# Designing a nanobody against a Puia HPt domain

The site on this HPt domain-containing protein from Puia is mostly helical, and it mixes oily and aromatic side chains with acidic and basic ones. A binder has to bury nonpolar surface there without leaving charged groups cut off from both water and a partner.

Target sequence: MQKPLSDMSFIFSDEINGSYVIELYAGDYVMIEETFEDVLREYDVFVERIITTYHEGDAGALKSAVHKIKPLFGFVGLTTLQAQCLQFENSCQTKSCPELANAFVSLKKELLEAKSVIAKEKERLAAFNRLPG

Starting nanobody, 123 residues: QVQLVESGGGLAKPGGSLRLSCVATGTLSRGSQGGWYRQAPGKDRELVAEILPRGTTVYADSVKGRFTISRDDAKNAVYLQMSDLKSEDTAVYYCNILTFVPRGGRRELEDYWGQGTRVTVSS

Predicted starting complex, target first:
Amino acid sequence: MQKPLSDMSFIFSDEINGSYVIELYAGDYVMIEETFEDVLREYDVFVERIITTYHEGDAGALKSAVHKIKPLFGFVGLTTLQAQCLQFENSCQTKSCPELANAFVSLKKELLEAKSVIAKEKERLAAFNRLPG
Amino acid sequence: QVQLVESGGGLAKPGGSLRLSCVATGTLSRGSQGGWYRQAPGKDRELVAEILPRGTTVYADSVKGRFTISRDDAKNAVYLQMSDLKSEDTAVYYCNILTFVPRGGRRELEDYWGQGTRVTVSS
């Protein structure tokens, strides 16, 4: 059975700004799936860098690390987390790592939880894209 | 391959205005993010403004209400309208674009920076 476009649509989980993602990629669900995979491929390296630079007390390097991970969340529709990263990056300009402690604990929690959200959504997209006609 | 061309810097008096332009050559993904950073002598590079693909913006507290970032996706351009300039705004301003680019059979996130354009605000 072929997957008819008019009879079925993919519904993103509540954690993901689905309308944002759909418009960003003009409804190309194969491209969306590939993008989720691309983000997952590098994700742990980006998060590890953030954690390491915070632990080292290097707010400048921490700012740079958060700057680099931030666009990934836009690409997968985690727009709230993207905004959180943007504000955290800005805070690194005026605060030391000890002064960032509460914001960092919150950010780290969201970063660690986001991986499973992205991975589960990628698997849901893969299943959708492979549905037999 | 992306190259950034910045323009619009120069000398201004306090209270004056300048408009910075950053035009990217090459192909940008639709999800590319654009921003402006600045670096004054002896200081670290700081975020001035950033604009997300759907127009959400952030501004450093020091420039809120005076600077406006915008983008023109058809021209692959990011702009910074600077008004009510102060001597503290004197710096080299750098355009930053983050985008996916092709690398073999996959795409990778790349972080591009311009060469910088100097803004000097003096009486």

Every structure and every effect on binding described here is a computational prediction, not a measurement. Numbering runs sequentially along each chain and follows no antibody scheme. Each candidate carries edits to the nanobody and is compared with the baseline, the best design up to that point. The first baseline is the starting design, which has no reliable modelled position on the target.

## Candidate 1

Against the baseline, valine 58 to leucine in CDR2 with leucine 98 to threonine in CDR3 likely ties on binding. The first edit enlarges a nonpolar side chain, and the second makes one smaller and more polar. Neither design docks convincingly, so the tie says little about either position. The baseline stays.

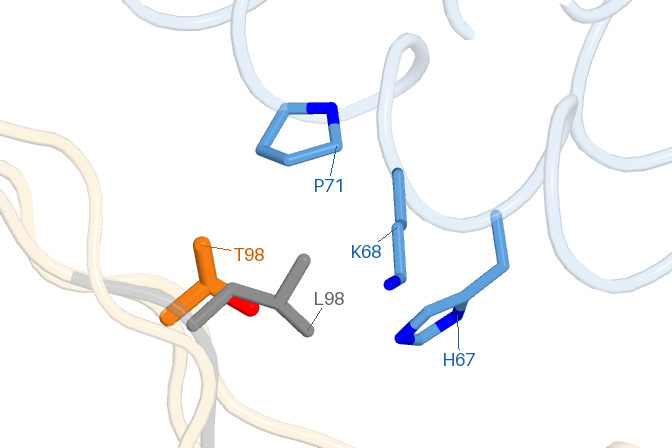
Leucine 98 to threonine with the target's His67, Lys68 and Pro71, showing the old side chain in gray, the new one in orange and target residues in blue. Here and below, any dashes link polar atoms that lie close in one sampled model; some don't hold up in repeat predictions, and the text doesn't count them.

## Candidate 2

The binder with glycine 31 to valine in CDR1 and leucine 109 to phenylalanine in CDR3 is predicted to outbind the baseline by a wide margin. A definite binding pose now appears. Val31 rests against the target's Tyr25 and Phe75. Phe109 lies among the target's Phe46, Lys68, Pro71, Leu72 and Phe75, and makes a backbone hydrogen bond with Glu42.

Both edits add nonpolar surface, which plausibly suits these largely hydrophobic partners, though their shares of the gain cannot be separated here. Both are carried forward.

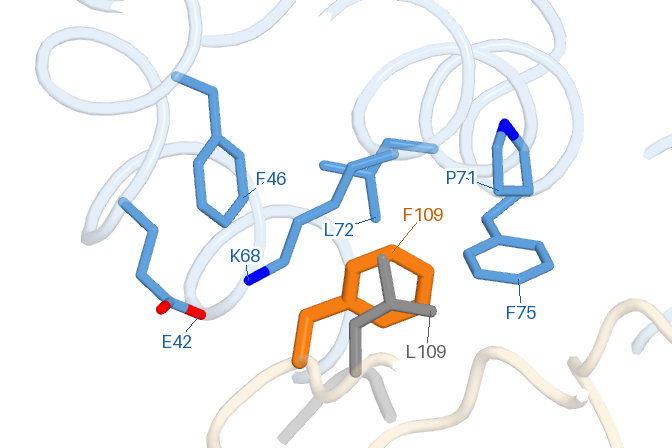
Leucine 109 to phenylalanine with the target's Glu42, Phe46, Lys68, Pro71, Leu72 and Phe75.

## Candidate 3

Grafting valine 58 to alanine onto the baseline is expected to loosen its grip on the target. In CDR2, Val58 leans on the target's Leu86, while the shorter Ala58 keeps no lasting contact. Losing that small hydrophobic contact may account for the drop in this background. Valine stays.

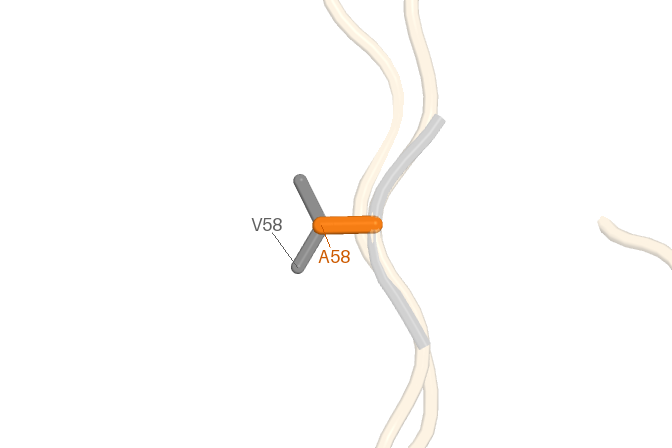
Valine 58 to alanine, with the old binder laid onto the new pose and no target residue close enough to draw.

## Candidate 4

Against the baseline, leucine 52 to isoleucine in CDR2 likely wins on binding. Leu52 only grazes the target's Gln82, and Ile52 grazes Tyr20 as well. Meanwhile the binder's Pro53 loses contact with the target's Phe75, and its Arg54 leaves Tyr20 and Glu23.

These contacts do not explain the gain. Isoleucine branches closer to the backbone and may set the loop differently. Ile52 joins the baseline.

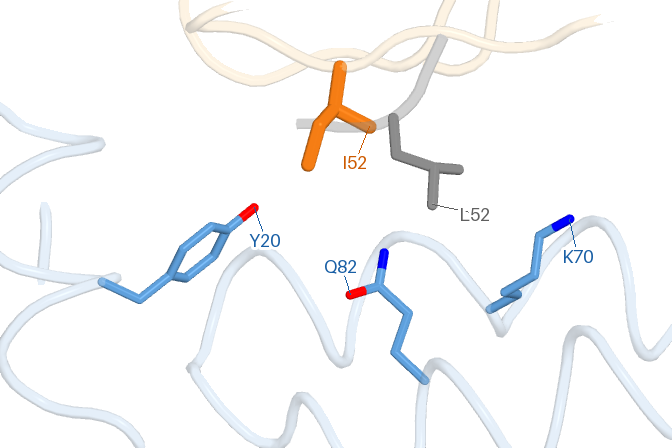
Leucine 52 to isoleucine with the target's Tyr20, Lys70 and Gln82.

## Candidate 5

The binder with glutamine 33 to isoleucine in CDR1 is predicted to underperform the baseline badly. Gln33 sits against the target's Pro71, and with isoleucine the nanobody no longer finds a dependable pose. A hydrophobic residue might seem a good match for proline, but the position may need glutamine's reach, flexibility or polar tip. Gln33 is kept.

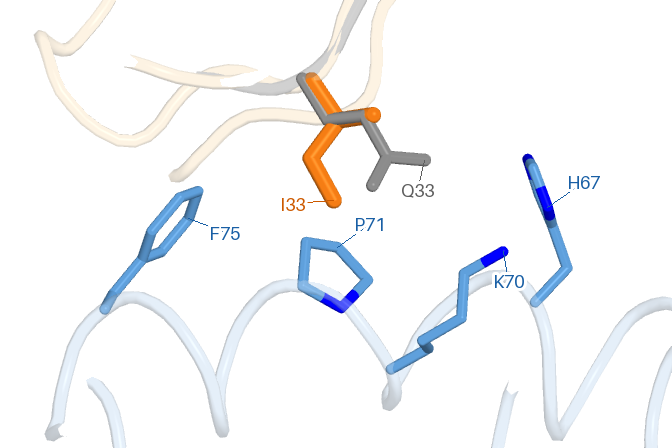
Glutamine 33 to isoleucine, laid onto the earlier design's pose, with the target's His67, Lys70, Pro71 and Phe75.

## Candidate 6

Grafting valine 31 to glycine and phenylalanine 109 to leucine onto the baseline greatly loosens its modelled grip. Val31 contacts the target's Leu24, Tyr25 and Phe75, whereas glycine just brushes Leu24 and Phe75. Leu109 retains the backbone bond with the target's Glu42 and still meets Leu72 and Phe75, but gives up Phe46, Lys68 and Pro71.

The effects spread. The binder's Leu98 parts from the target's His67 and Lys68, and its Phe100 from Leu72. The binder's Gln33 gains hydrogen bonds to the target's Gln82 and the Pro71 backbone, and its Leu47 reaches Leu86, but these apparently cannot replace the lost packing. Both edits are dropped.

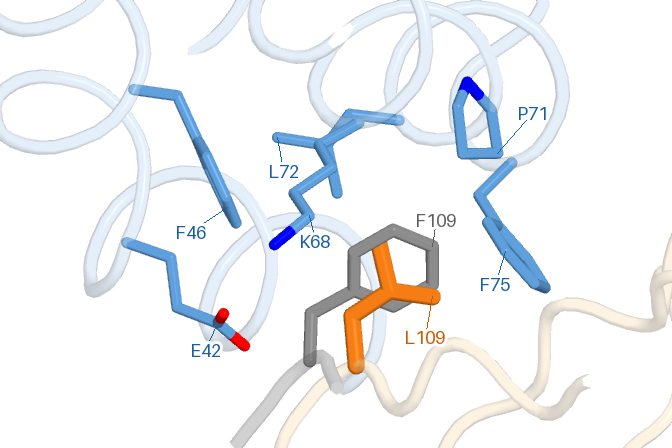
Phenylalanine 109 to leucine with the target's Glu42, Phe46, Lys68, Pro71, Leu72 and Phe75.

## Candidate 7

Against the baseline, leucine 98 to glycine in CDR3 likely loses heavily on binding. Leu98 fits against the target's His67, Lys68 and Pro71, and glycine holds none of them. The binder's Trp113 picks up His67, but its Arg107 loses a backbone hydrogen bond with the target's Arg41, and its Phe109 loses Lys68. Leucine probably both fills space and steadies the rest of the loop, and it stays.

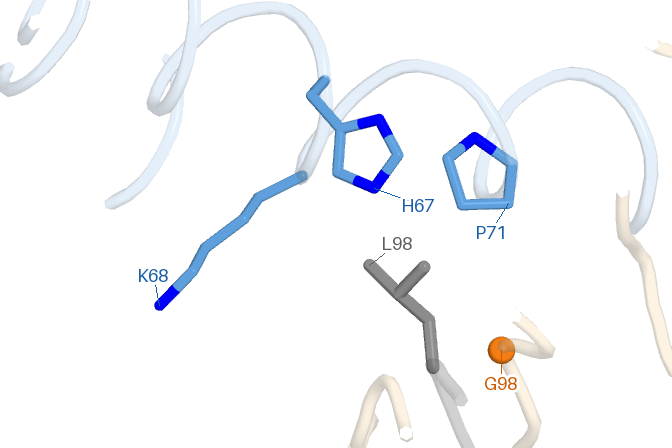
Leucine 98 to glycine with the target's His67, Lys68 and Pro71.

## Candidate 8

The binder with phenylalanine 109 to serine is predicted to fall far short of the baseline. Its placement on the target becomes uncertain. A small hydroxyl side chain cannot fill the space that the ring occupies between the target's Phe46, Pro71, Leu72 and Phe75, which is the likely cause. The baseline is unchanged.

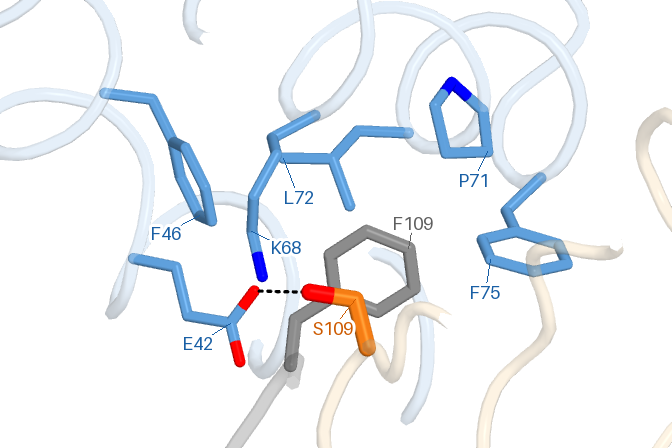
Phenylalanine 109 to serine with the target's Glu42, Phe46, Lys68, Pro71, Leu72 and Phe75.

## Candidate 9

Grafting isoleucine 52 to phenylalanine and phenylalanine 109 to leucine onto the baseline is expected to weaken its hold sharply. No credible pose remains. The pair puts a bulky ring where Ile52 only skims the target's Tyr20 and Gln82, and removes the ring that is well surrounded at 109. The effect of Phe52 cannot be read separately, and neither edit is kept.

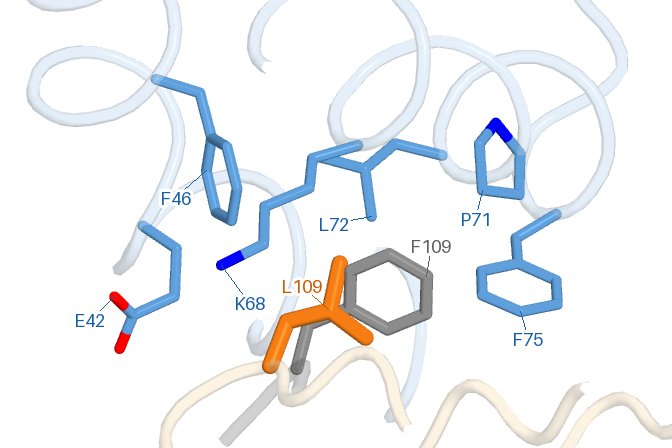
Phenylalanine 109 to leucine with the target's Glu42, Phe46, Lys68, Pro71, Leu72 and Phe75.

## Candidate 10

Against the baseline, phenylalanine 109 to histidine likely loses on binding by a large margin. The complex no longer settles into a clear arrangement. Histidine is flat and aromatic, but smaller and much more polar, so it may be costly to bury beside the target's Phe46, Leu72 and Phe75. A ring alone does not seem to be enough, and Phe109 stays.

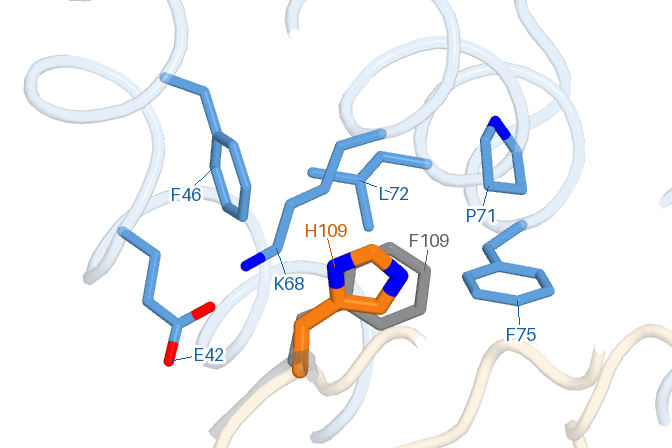
Phenylalanine 109 to histidine with the target's Glu42, Phe46, Lys68, Pro71, Leu72 and Phe75.

## Candidate 11

The binder with serine 32 to threonine in CDR1 and threonine 56 to arginine in CDR2 roughly matches the baseline in predicted binding. Residue 32 lightly touches the target's Phe75 both before and after. Thr56 has a glancing contact with the target's Tyr20, which Arg56 does not maintain. Both positions appear peripheral in this pose, with little to gain or lose. The edits are not adopted.

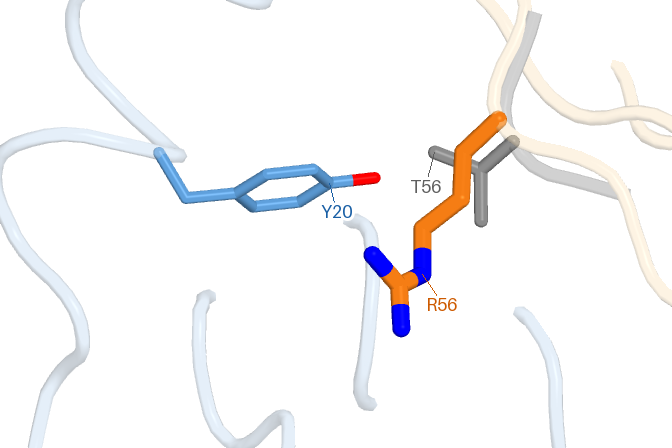
Threonine 56 to arginine with the target's Tyr20.

## Candidate 12

Grafting leucine 98 to aspartate and arginine 106 to phenylalanine, both in CDR3, onto the baseline severely loosens its predicted grip. The nanobody loses its defined pose. The binder's Arg106 lies against the target's Arg41, so replacing it removes a like-charge pairing along with a packing contact. Aspartate puts a short, charged group where leucine meets the target's His67, Lys68 and Pro71.

The glycine result makes position 98 a reasonable suspect, but Phe106 could contribute too. Both edits are discarded.

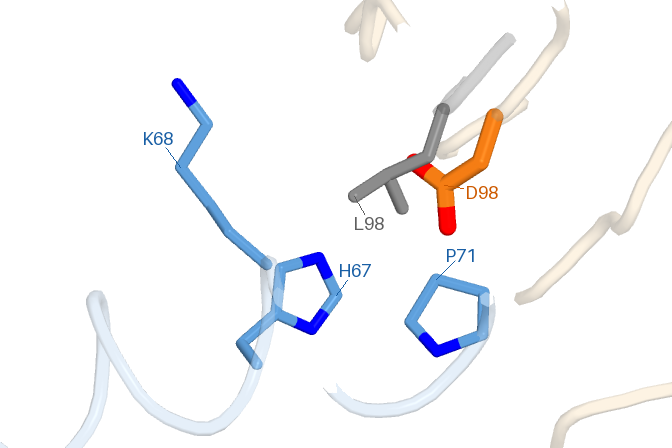
Leucine 98 to aspartate with the target's His67, Lys68 and Pro71.

## Candidate 13

Against the baseline, phenylalanine 109 to leucine on its own likely loses heavily on binding. No trustworthy pose is found, even with Val31 present. This edit is therefore enough for a loss as large in kind as those of candidates 6 and 9, although it is unclear why candidate 6 still docks. Leucine is hydrophobic, but it presumably lacks the broad face needed to span the target's Phe46, Pro71 and Phe75. Phe109 remains.

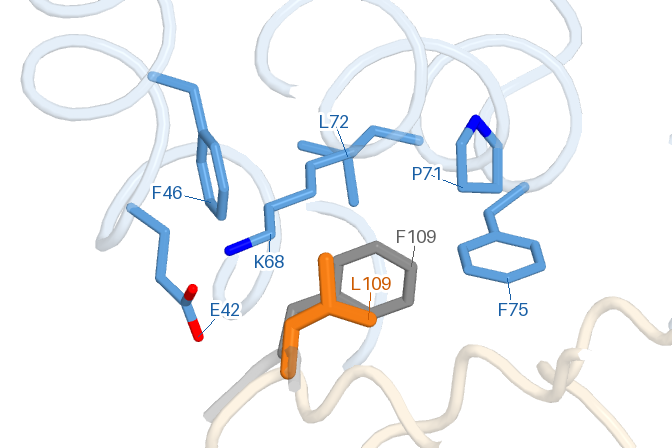
Phenylalanine 109 to leucine with the target's Glu42, Phe46, Lys68, Pro71, Leu72 and Phe75.

## Candidate 14

The binder with valine 58 to alanine and aspartate 111 to asparagine, in CDR3, is predicted to outbind the baseline. Ala58 keeps only a faint contact with the target's Leu86. Asp111 lies against the target's Lys68, while neutral Asn111 lightly meets His67.

These thinner contacts offer no clear reason for the gain. Ala58 alone is unfavorable in candidate 3, which hints that Asn111 helps, but that baseline has Leu52 and Asn111 is not tested alone. Both edits are carried forward.

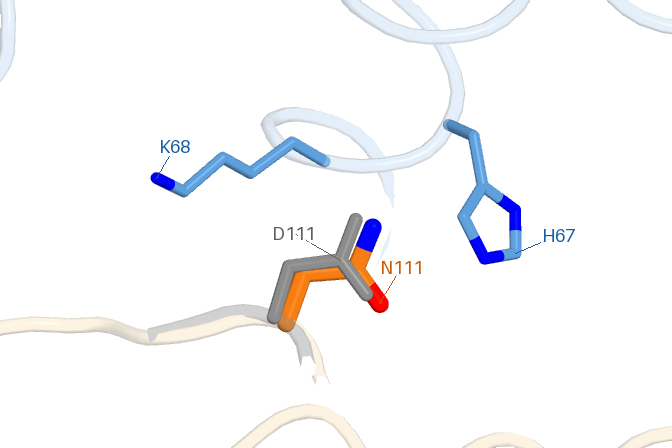
Aspartate 111 to asparagine with the target's His67 and Lys68.

## Candidate 15

Grafting arginine 30 to serine in CDR1 and isoleucine 52 to leucine onto the baseline is expected to loosen its grip drastically. In the current baseline, Arg30 forms a salt bridge with the target's Asp28 and rests on Met31, while Ile52 now sits against the target's Leu24 and Phase-neighbouring Phe75. The edited binder has no stable placement.

Serine cannot make that salt bridge, and leucine is already the less favored residue in candidate 4, so either edit may contribute. Neither is kept.

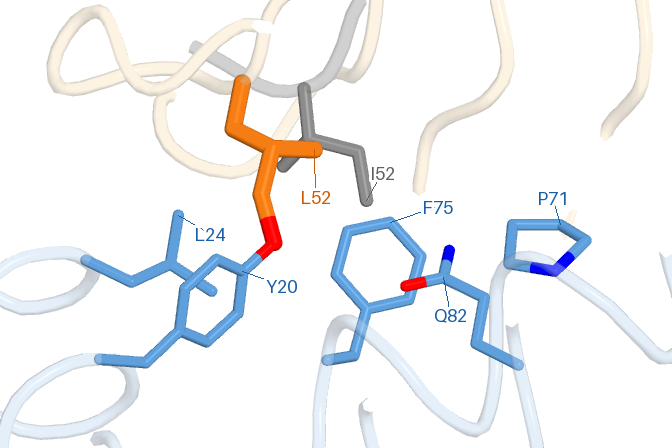
Isoleucine 52 to leucine with the target's Tyr20, Leu24, Pro71, Phe75 and Gln82.

## Candidate 16

Against the baseline, arginine 30 to serine with glutamine 33 to asparagine likely loses on binding by a wide margin. The docking is again unresolved. Serine removes the charge that pairs with the target's Asp28. Asparagine keeps glutamine's amide but is a carbon shorter, and may fit less well against the target's Pro71. Ser30 is shared with the previous candidate, which is suggestive but does not isolate it. The baseline stands.

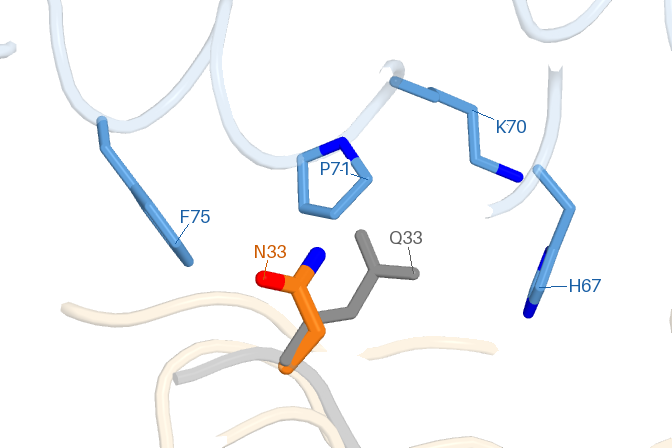
Glutamine 33 to asparagine, laid onto the earlier design's pose, with the target's His67, Lys70, Pro71 and Phe75.

## Candidate 17

The binder with asparagine 96 to tyrosine and arginine 107 to tyrosine, both in CDR3, is predicted to underperform the baseline greatly. It has no convincing pose. In the baseline, Asn96 hydrogen-bonds to the target's His67, and Arg107 makes a salt bridge with the target's Asp38 and a backbone hydrogen bond with Arg41. Tyrosine may be too bulky at 96 and cannot supply the positive charge at 107, but the two effects are not separable. Both edits are dropped.

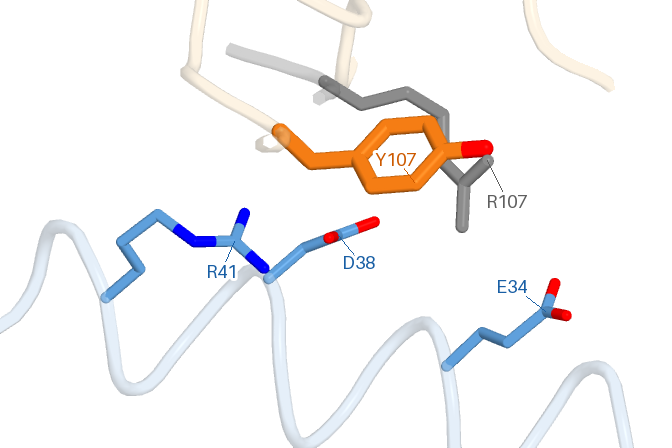
Arginine 107 to tyrosine, laid onto the earlier design's pose, with the target's Glu34, Asp38 and Arg41.

## The resulting design

Candidate 14 is the best overall, with a confidently modelled interface and far better predicted binding than the start. It carries Val31, Ile52, Ala58, Phe109 and Asn111.

Final sequence: QVQLVESGGGLAKPGGSLRLSCVATGTLSRVSQGGWYRQAPGKDRELVAEIIPRGTTAYADSVKGRFTISRDDAKNAVYLQMSDLKSEDTAVYYCNILTFVPRGGRREFENYWGQGTRVTVSS

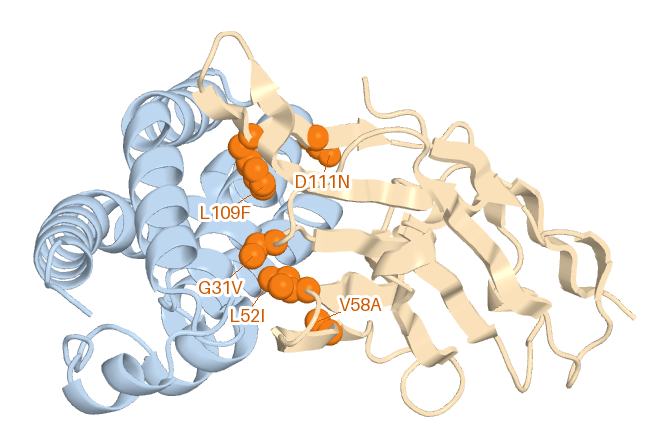
The whole final complex, with the target in pale blue, the binder in pale orange and side chains that differ from the start as orange spheres.

## What this target wants from a binder

The predictions favor hydrophobic coverage of the target's surface around Pro71, Leu72 and Phe75. The clearest need is phenylalanine at binder position 109, which also reaches the target's Phe46 and Lys68. Leucine at 98 covers the target's His67, Lys68 and Pro71, and glutamine at 33 suits Pro71 better than isoleucine does. Isoleucine is preferred to leucine at 52. The binder's Val31 and Phe100 also meet the target's Phe75, though neither is tested alone.

Polar partners surround this core. The binder's Arg30, Arg107 and Glu50 form salt bridges with the target's Asp28, Asp38 and Lys70, respectively. Its Asn96 and framework Tyr37 hydrogen-bond to the target's His67, and Tyr37 also to Glu89. These look worth keeping, although their individual value is unknown. Positions 32 and 56 appear more tolerant, and Ala58 is favored only in the design that also has Ile52 and Asn111.

The predictions argue against smaller or more polar residues at 109, stripping the side chain from 98, isoleucine at 33, and edit pairs that remove the arginines at 30 or 107.